# Reading a nanobody interface with a DUF2007 protein

The nanobody covered a largely helical patch on a DUF2007 domain-containing protein from Cytophagales. One helix offered hydrophobic side chains interspersed with charged ones, and the loop before it and the target's C-terminal end completed the surface. All structures and binding outcomes here were computed by prediction, not measured.

Target sequence: MENWIKIFEDASPVRAEIVKGVLESHGIGAVILDRKESAYKIHGYCEVMVQKENSSIATKIIQDEVTF

Starting nanobody: EVQLVESGGGLVQPGGSLTLSCAASGFTFSNYVFAWYRQAPGKKRELVAGILTNGGTVYADSVKGRFTISRDNAKNSVYLQMNSLRAEDTAVYYCAAAESSRVGRRDIKDYWGQGTLVTVSS

The two are predicted to dock like this:
Amino acid sequence: MENWIKIFEDASPVRAEIVKGVLESHGIGAVILDRKESAYKIHGYCEVMVQKENSSIATKIIQDEVTF
Amino acid sequence: EVQLVESGGGLVQPGGSLTLSCAASGFTFSNYVFAWYRQAPGKKRELVAGILTNGGTVYADSVKGRFTISRDNAKNSVYLQMNSLRAEDTAVYYCAAAESSRVGRRDIKDYWGQGTLVTVSS
């Protein structure tokens, strides 16, 4: 993914999808990369990715609104 | 032992309404975020709605304005109010829970119910 950066990672798909939903409610596009299908991964692991230009605002939204 | 038990599924006509309930036990309910997922035959399981410990909610675009997730900490229950139901809402609906961060935590694990079937058909 060119120009995409990881801003959240978690072992819980549920928590990752909630983060994505919060970002999208602010108009920030996000995608989840699910690493559980990797041949080298023993545990499921999710990464939430945003475009690099949105990195700073996405981080602040997560800090302010996502209580884990 | 953690348990999530869904109820409220059934057969309903298009345009109808249904309320799903998820009774949770085996943990401190207020320390968990909850979500409803659904899986239609031949499709991947998808997030429908989520609710945070602070009451914040998220919804899939396909259900916004029609479905409402809520939680009742006194009853250890999560609800999904489904209005204006459509045939494409037919699926098995699952309640899921993930623990909020706590002092002394190691790994985050999701917990899942067994599912409740919702059929929207004429």
């Amino acid at each position: 993914m060119e120009n995409w950066i990881k801003i959240f990672e978690d072992a819980s798909p549920v928590r990752a999808e909630i983060v994505k939903g919060v970002l999208e409610s602010h108009g920030i596009g996000a995608v989840i990369l699910d690493r559980k299908e990797s041949a080298y991964k023993i545990h499921g692991y999710c990464e939430v990715m945003v475009q690099k230009e949105n990195s700073s605002i996405a981080t602040k939204i997560i800090q302010d609104e996502v209580t884990f | 032992e953690v348990q999530l038990v869904e109820s409220g599924g059934g057969l309903v006509q298009p345009g109808g309404s249904l309320t799903l309930s998820c009774a949770a036990s085996g943990f401190t309910f207020s320390n968990y975020v909850f979500a409803w997922y659904r899986q239609a035959p031949g499709k991947k399981r998808e997030l429908v709605a989520g609710i945070l410990t602070n009451g914040g909610t998220v919804y899939a675009d396909s259900v916004k304005g029609r479905f409402t997730i809520s939680r009742d900490n006194a009853k250890n229950s999560v609800y999904l109010q489904m209005n204006s139901l459509r045939a494409e809402d037919t699926a098995v609906y699952y309640c899921a829970a993930a623990e909020s961060s706590r002092v002394g935590r190691r790994d985050i694990k999701d917990y899942w119910g067994q599912g409740t079937l919702v059929t929207v058909s004429s």

Numbering runs sequentially along each chain, without an antibody scheme. At the start, binder Val33, Leu52 and Val58 gathered around target Ile18, while binder Tyr37, Ala98, Asp110 and Trp112 surrounded target Val14. Framework residues Tyr37 and Leu47 met target Glu17, and CDR3 ran past target Ser12 and Arg15. Each trial was built on, and compared with, the best variant so far, called the working design.

## Trial 1: Positions 100 and 101

CDR3 received alanine in place of Ser100 and proline in place of Ser101. The first serine had rested on target Phe68, and the second had grazed target Arg15 and Phe68. Predicted binding was essentially unchanged, and neither change was kept. Both new residues lay against Phe68, while binder Ile108 left target Ser12. Neither hydroxyl seemed essential.

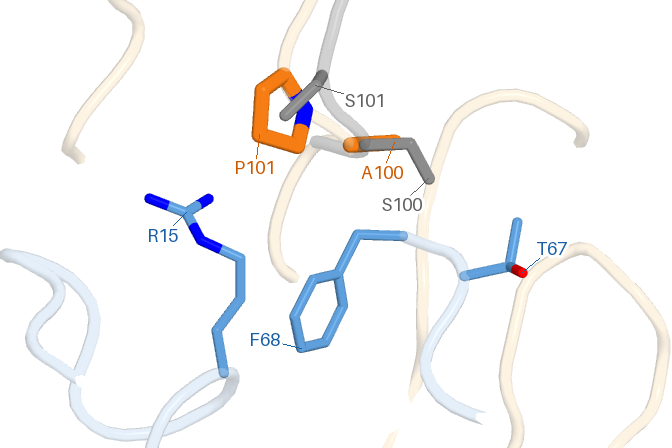
Alanine in place of Ser100 and proline in place of Ser101, with old side chains gray, new ones orange, and target Arg15, Thr67 and Phe68 blue. Each close-up shows one of several predicted models, with close polar atoms joined by dashes; the discussion ignores those that don't recur across predictions.

## Trial 2: Positions 98 and 110

This trial put tyrosine in place of Ala98 and isoleucine in place of Asp110, both in CDR3. Ala98 had sat against target Val14 and Arg15, and Asp110 had hydrogen-bonded to target Ser12 and the Val14 backbone. The pair was expected to reduce affinity sharply and was dropped. No reliable binding pose emerged. Isoleucine cannot make those side-chain bonds and tyrosine may have crowded the helix, so either could have been responsible.

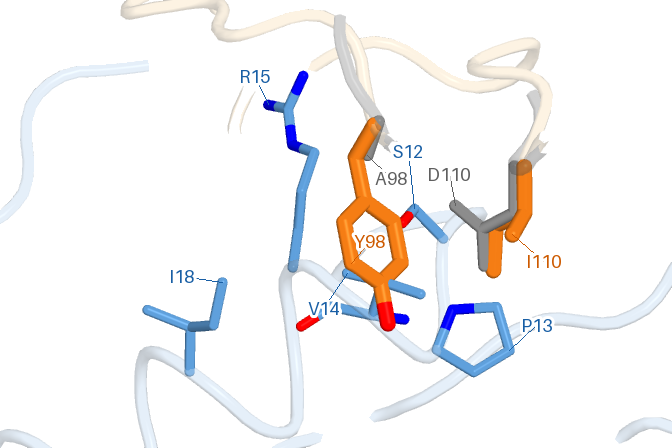
Tyrosine in place of Ala98 and isoleucine in place of Asp110, laid onto the earlier design's pose beside target Ser12, Val14 and Arg15.

## Trial 3: Positions 54 and 110

Arginine in place of Asn54, a CDR2 residue that had brushed target Glu65 and Thr67, came with glutamine in place of Asp110, the partner of target Ser12 and Val14. Predicted binding was reduced, so the starting design stayed. The variant could not be placed with confidence. Glutamine's extra length and missing charge may have spoiled the aspartate's bonds, though arginine could also have contributed.

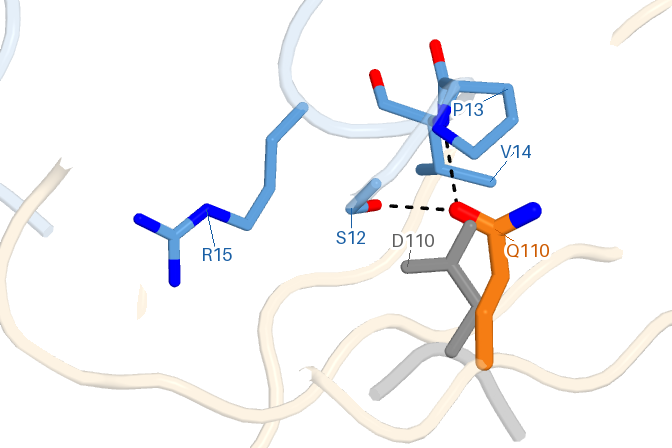
Glutamine in place of Asp110, with target Ser12, Pro13, Val14 and Arg15.

## Trial 4: Position 56

The only change was leucine in place of Gly56, a CDR2 residue with no consistent target contact. This variant was predicted to bind more tightly and became the working design. Leu56 lightly touched target Val22 and Glu65, binder Leu52 gained packing against target Val66, and binder Ser100 eased off target Phe68. Leucine probably extended the hydrophobic edge of the interface, or steadied a loop that glycine had left flexible.

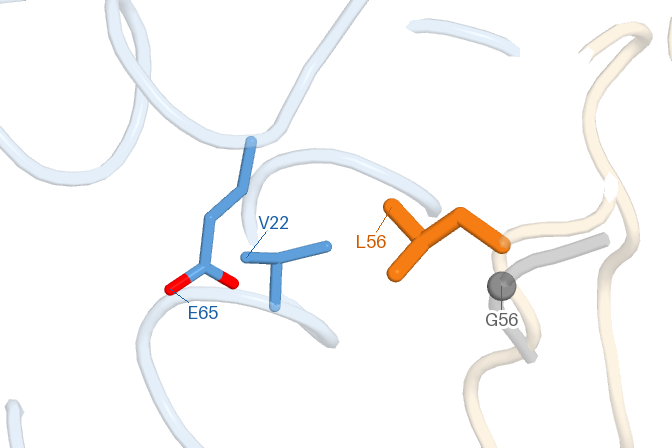
Leucine in place of Gly56, with target Val22 and Glu65.

## Trial 5: Positions 101 and 110

Next came glutamine in place of Ser101 and histidine in place of Asp110. Binder Ser101 now had backbone and side-chain hydrogen bonds to target Arg15, and Asp110 still held target Ser12 and Val14. Predicted binding was greatly reduced, and both changes were discarded. The pose was again uncertain. Three different replacements for Asp110 had accompanied losses, suggesting a need for its short carboxylate, although none was tested alone.

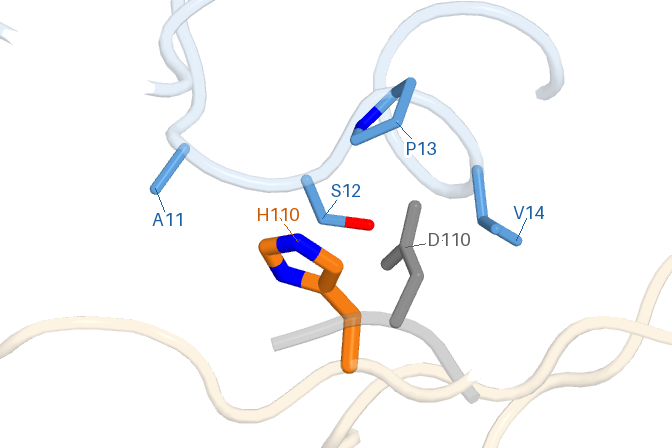
Histidine in place of Asp110, with target Ala11, Ser12, Pro13 and Val14.

## Trial 6: Positions 34 and 106

The binder took tyrosine in place of Phe34 in CDR1 and tryptophan in place of Arg106 in CDR3. Phe34 had skimmed target Ile18, and Arg106 had formed a salt bridge with target Glu9. Expected affinity stayed about level, and the working design stood. Tyr34 kept the glancing contact, while Trp106 just reached target Ala11 and Ile42. The salt bridge appeared dispensable, as exposed ones often are.

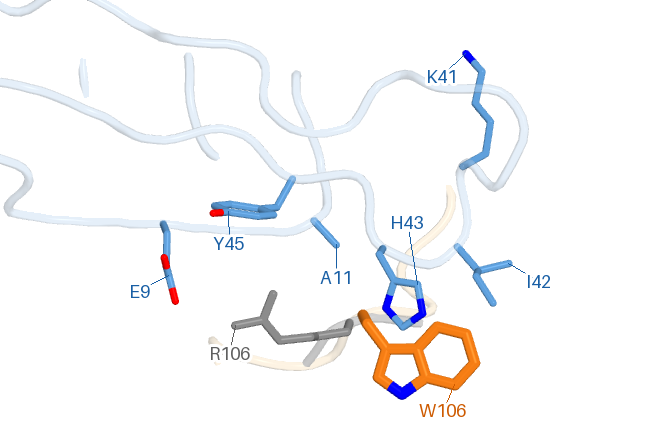
Tryptophan in place of Arg106, with target residues including Glu9, Ala11 and Ile42.

## Trial 7: Positions 52 and 56

CDR2 was given isoleucine in place of Leu52 and tyrosine in place of Leu56. Leu52 had nestled against target Ile18, Val66 and Phe68, with Leu56 at the fringe near target Val22 and Glu65. The variant was predicted to bind far more weakly and was set aside.

Ile52 retained only Ile18. Tyr56 leaned on Val22 and hydrogen-bonded to target Ser25 and Glu65, binder Thr53 bonded to the target Thr67 backbone, and binder Ser100 regained Phe68. However, framework Tyr37 lost both its packing and its hydrogen bond with target Glu17. The new contacts may have come at the cost of the binder's overall seating.

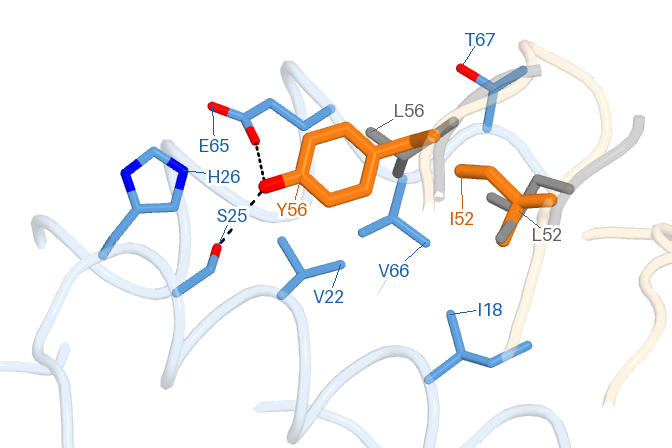
Isoleucine in place of Leu52 and tyrosine in place of Leu56, with target residues including Ile18, Val22, Ser25, Glu65 and Val66.

## Trial 8: Positions 54 and 106

Aspartate in place of Asn54 was paired with glutamine in place of Arg106. The asparagine had lightly touched target Glu65 and Thr67, and the arginine had paired with target Glu9. Together the changes were expected to enhance affinity, and both were carried forward. Asp54 only grazed Thr67, and Gln106 only grazed target Ala11, with the salt bridge gone. These contacts did not explain the gain, and neither change could be credited alone.

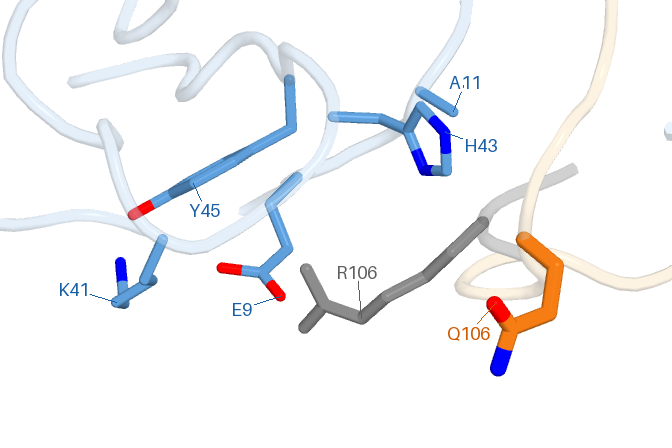
Glutamine in place of Arg106, with target residues including Glu9 and Ala11.

## Trial 9: Positions 58 and 103

This variant had leucine in place of Val58 in CDR2 and alanine in place of Val103 in CDR3. Val58 had covered target Ile18, Gly21 and Val22, while Val103 had met target Phe8 and Phe68. Predicted binding was reduced, and neither change stayed. Leu58 lost Val22 and Ala103 had no persistent contact, although binder Leu56 settled against target Glu65. A poorer fit over the helix or the lost phenylalanine contacts could have accounted for it.

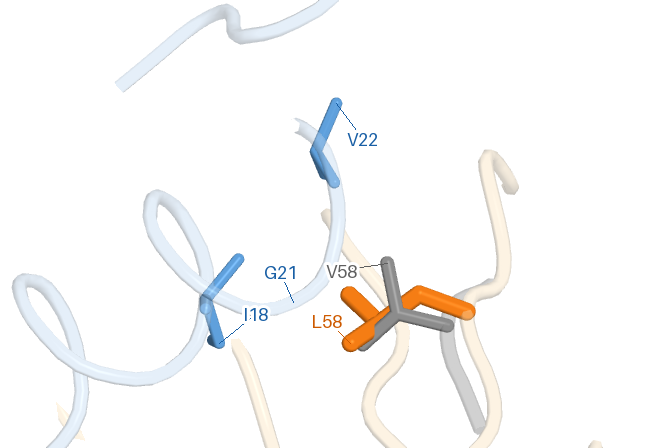
Leucine in place of Val58, with target Ile18, Gly21 and Val22.

## Trial 10: Positions 101 and 104

CDR3 took phenylalanine in place of Ser101, which had hydrogen-bonded to target Arg15, and threonine in place of Gly104, which had brushed target Asp10. Predicted binding was improved, making this the working design. Phe101 kept only the backbone bond to Arg15, and Thr104 made no lasting contact. Binder Leu56 closed onto target Glu65, while binder Val58 and Val103 lost target Ile18 and Phe8, respectively. The pair may have favored a useful loop shape, but the contacts gave no clear explanation.

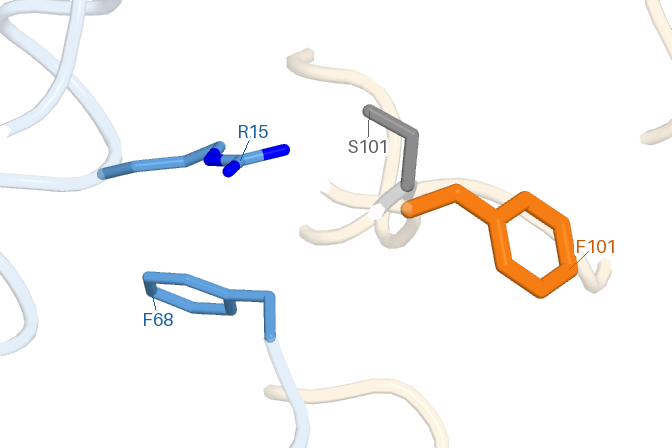
Phenylalanine in place of Ser101, with target Arg15 and Phe68.

## Trial 11: Position 102

Lysine went in place of Arg102, a CDR3 residue whose positive charge had lain near that of target Arg15. Little difference in affinity was predicted, so arginine remained. Lys102 made faint contact with target Thr67 and Phe68. The two long, basic side chains seemed roughly interchangeable.

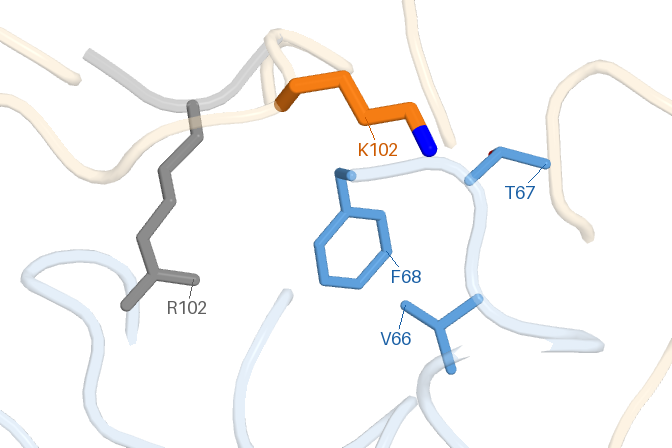
Lysine in place of Arg102, with the old binder laid onto the new pose beside target Val66, Thr67 and Phe68.

## Trial 12: Position 108

Here the change was valine in place of Ile108, a CDR3 residue that had pressed against target Arg15. It was expected to reduce affinity and was not adopted. Val108 met target Ala11 instead, and binder Leu56 lost its packing with target Glu65. Valine, one carbon smaller, probably could not reach the arginine as well.

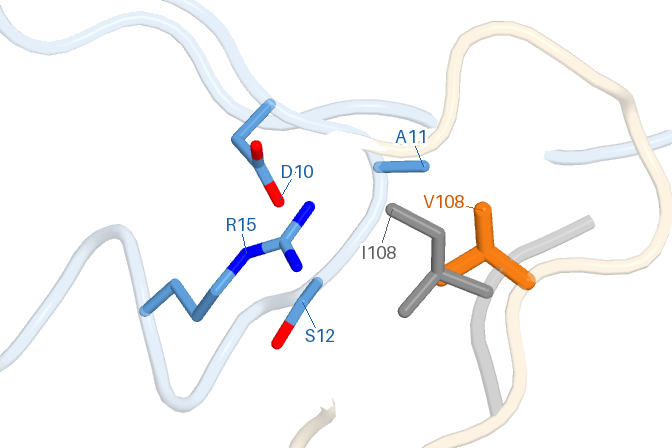
Valine in place of Ile108, with target Asp10, Ala11, Ser12 and Arg15.

## Trial 13: Position 102

Glutamine in place of Arg102 removed the binder's positive charge beside target Arg15. The variant was predicted to bind more weakly, and arginine again stayed. Gln102 found no stable partner, binder Ser100 gained target Phe68, and binder Leu56 slipped from target Glu65. Since lysine had been tolerated, a long basic side chain may have helped position the loop despite the apparent repulsion.

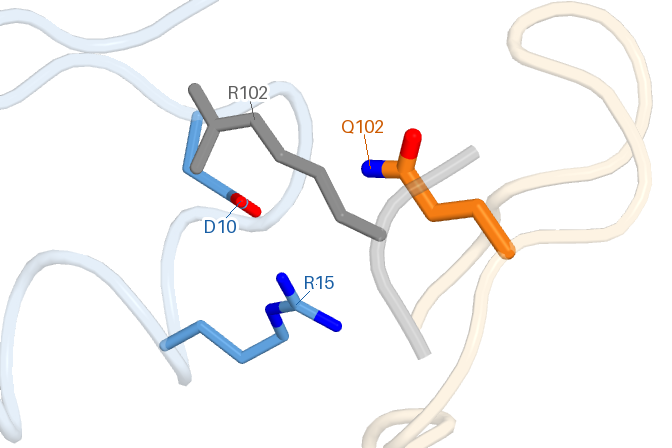
Glutamine in place of Arg102, with the old binder laid onto the new pose beside target Asp10 and Arg15.

## Trial 14: Positions 56 and 100

Glycine in place of Leu56 was combined with tyrosine in place of Ser100. Leu56 had rested on target Glu65, and Ser100 had skimmed target Arg15, Thr67 and Phe68. Predicted binding fell steeply, so the working design was retained. Tyr100 lay against Thr67 and Phe68 and bonded to the Thr67 backbone, but Gly56 made no steady contact and binder Tyr37 lost its hydrogen bond to target Glu17. Trial 4 suggested that removing leucine was part of the cost, and tyrosine's bulk may have added to it.

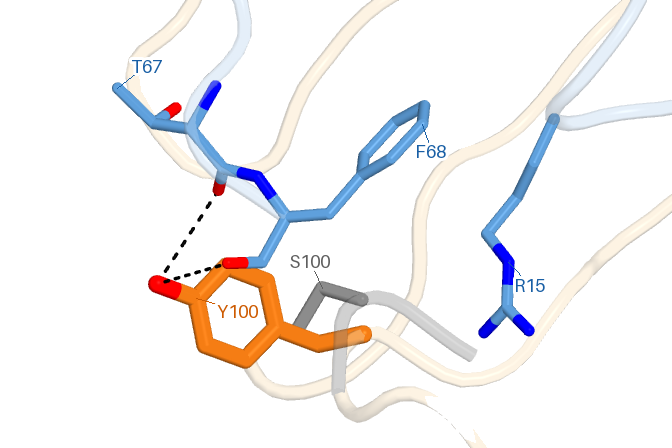
Tyrosine in place of Ser100, with target Arg15, Thr67 and Phe68.

## Trial 15: Position 58

CDR2 received threonine in place of Val58, which had sat over target Gly21 and Val22. Weaker binding was predicted, and valine was kept. Thr58 preserved both contacts and added a hydrogen bond to the Gly21 backbone. With shape nearly constant, that bond probably failed to repay the cost of stripping water from a hydroxyl.

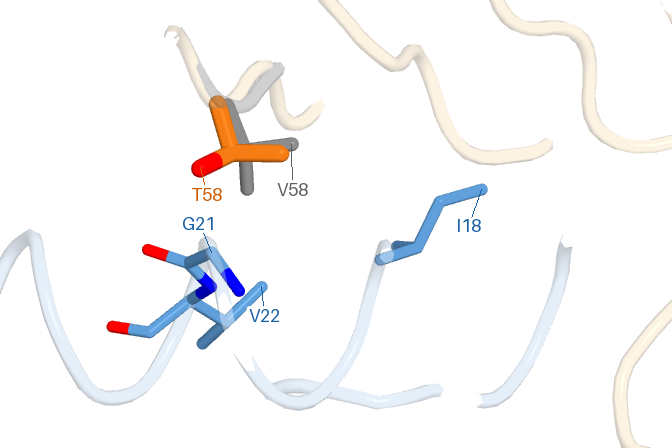
Threonine in place of Val58, with target Ile18, Gly21 and Val22.

## Trial 16: Positions 98 and 108

The changes were glycine in place of Ala98 and leucine in place of Ile108. Both old CDR3 residues had contacted target Arg15, and Ala98 also met target Val14. A large loss of affinity was expected, and the pair was dropped. There was no dependable pose to inspect. Losing alanine's methyl group and shifting isoleucine's branch may have loosened the packing around Arg15.

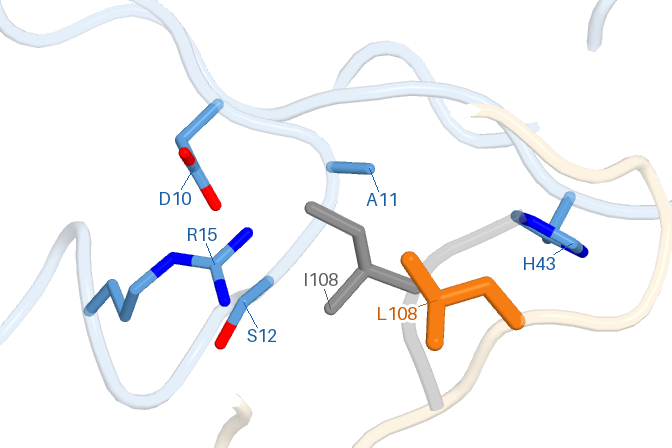
Leucine in place of Ile108, with target residues including Ala11, Ser12 and Arg15.

## Trial 17: Positions 54 and 99

Asparagine in place of Asp54 came with proline in place of Glu99 in CDR3. Asp54 had grazed target Thr67, and Glu99 had made a backbone hydrogen bond to target Arg15. Predicted binding was reduced, and neither change was retained. Pro99 kept that bond, and Asn54 brushed target Glu65 and Thr67. Binder Thr53 bonded to the target Phe68 backbone, while binder Leu56 lost its packing with Glu65. Proline may have strained CDR3, or Asp54 may have mattered more than its contacts implied.

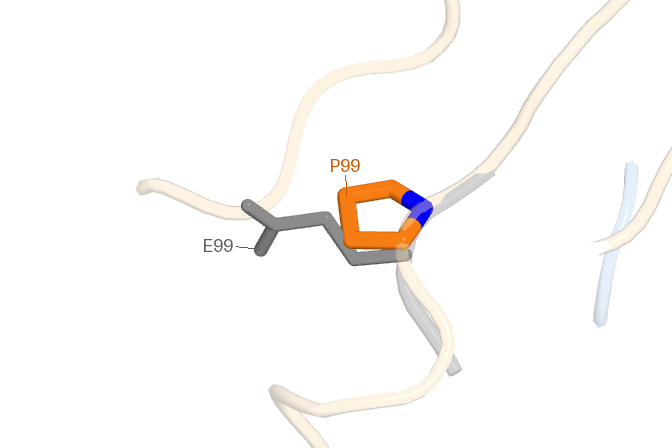
Proline in place of Glu99, with no target residue near enough to be drawn.

## The best design and what this target wants

The best variant came from trial 10. It carried aspartate in place of Asn54, leucine in place of Gly56, phenylalanine in place of Ser101, threonine in place of Gly104 and glutamine in place of Arg106. It was predicted to bind far more tightly than the start, with a confidently modelled interface.

Final nanobody: EVQLVESGGGLVQPGGSLTLSCAASGFTFSNYVFAWYRQAPGKKRELVAGILTDGLTVYADSVKGRFTISRDNAKNSVYLQMNSLRAEDTAVYYCAAAESFRVTRQDIKDYWGQGTLVTVSS

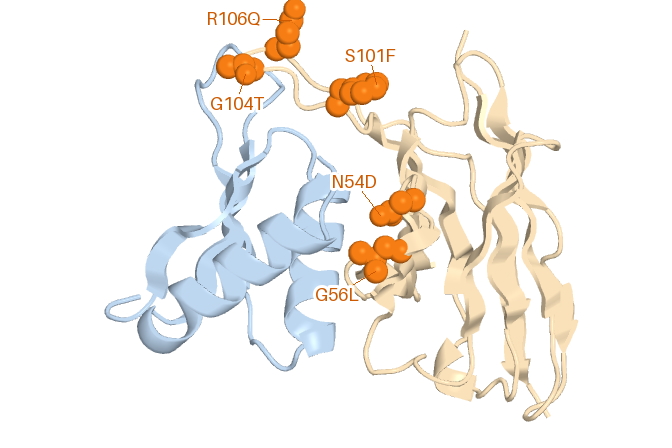
The final complex, with the target pale blue, the binder pale orange and the side chains that differ from the start as orange spheres.

The predictions favored a close hydrophobic fit along the target helix. Binder Val33 and Leu52 covered target Ile18, a compact nonpolar Val58 lay over target Gly21 and Val22, and Leu56 extended the edge to target Glu65. Binder Tyr37, a small Ala98 and Trp112 enclosed target Val14, with Tyr37 and Leu47 also engaging target Glu17.

Among polar contacts, the predictions favored keeping binder Asp110 bonded to target Ser12 and the Val14 backbone, and binder Tyr37 bonded to target Glu17, though the evidence for both came from paired changes. Target Arg15 was best served by backbone bonds from binder positions 99 and 101, with isoleucine at 108 alongside. Binder position 102 favored a basic residue, whereas 106 needed no salt bridge.

The predictions argued against replacing binder Asp110, shortening Ile108, making Val58 polar or putting glutamine at 102. They also disfavored bulky additions that gained peripheral hydrogen bonds while established contacts on the helix gave way.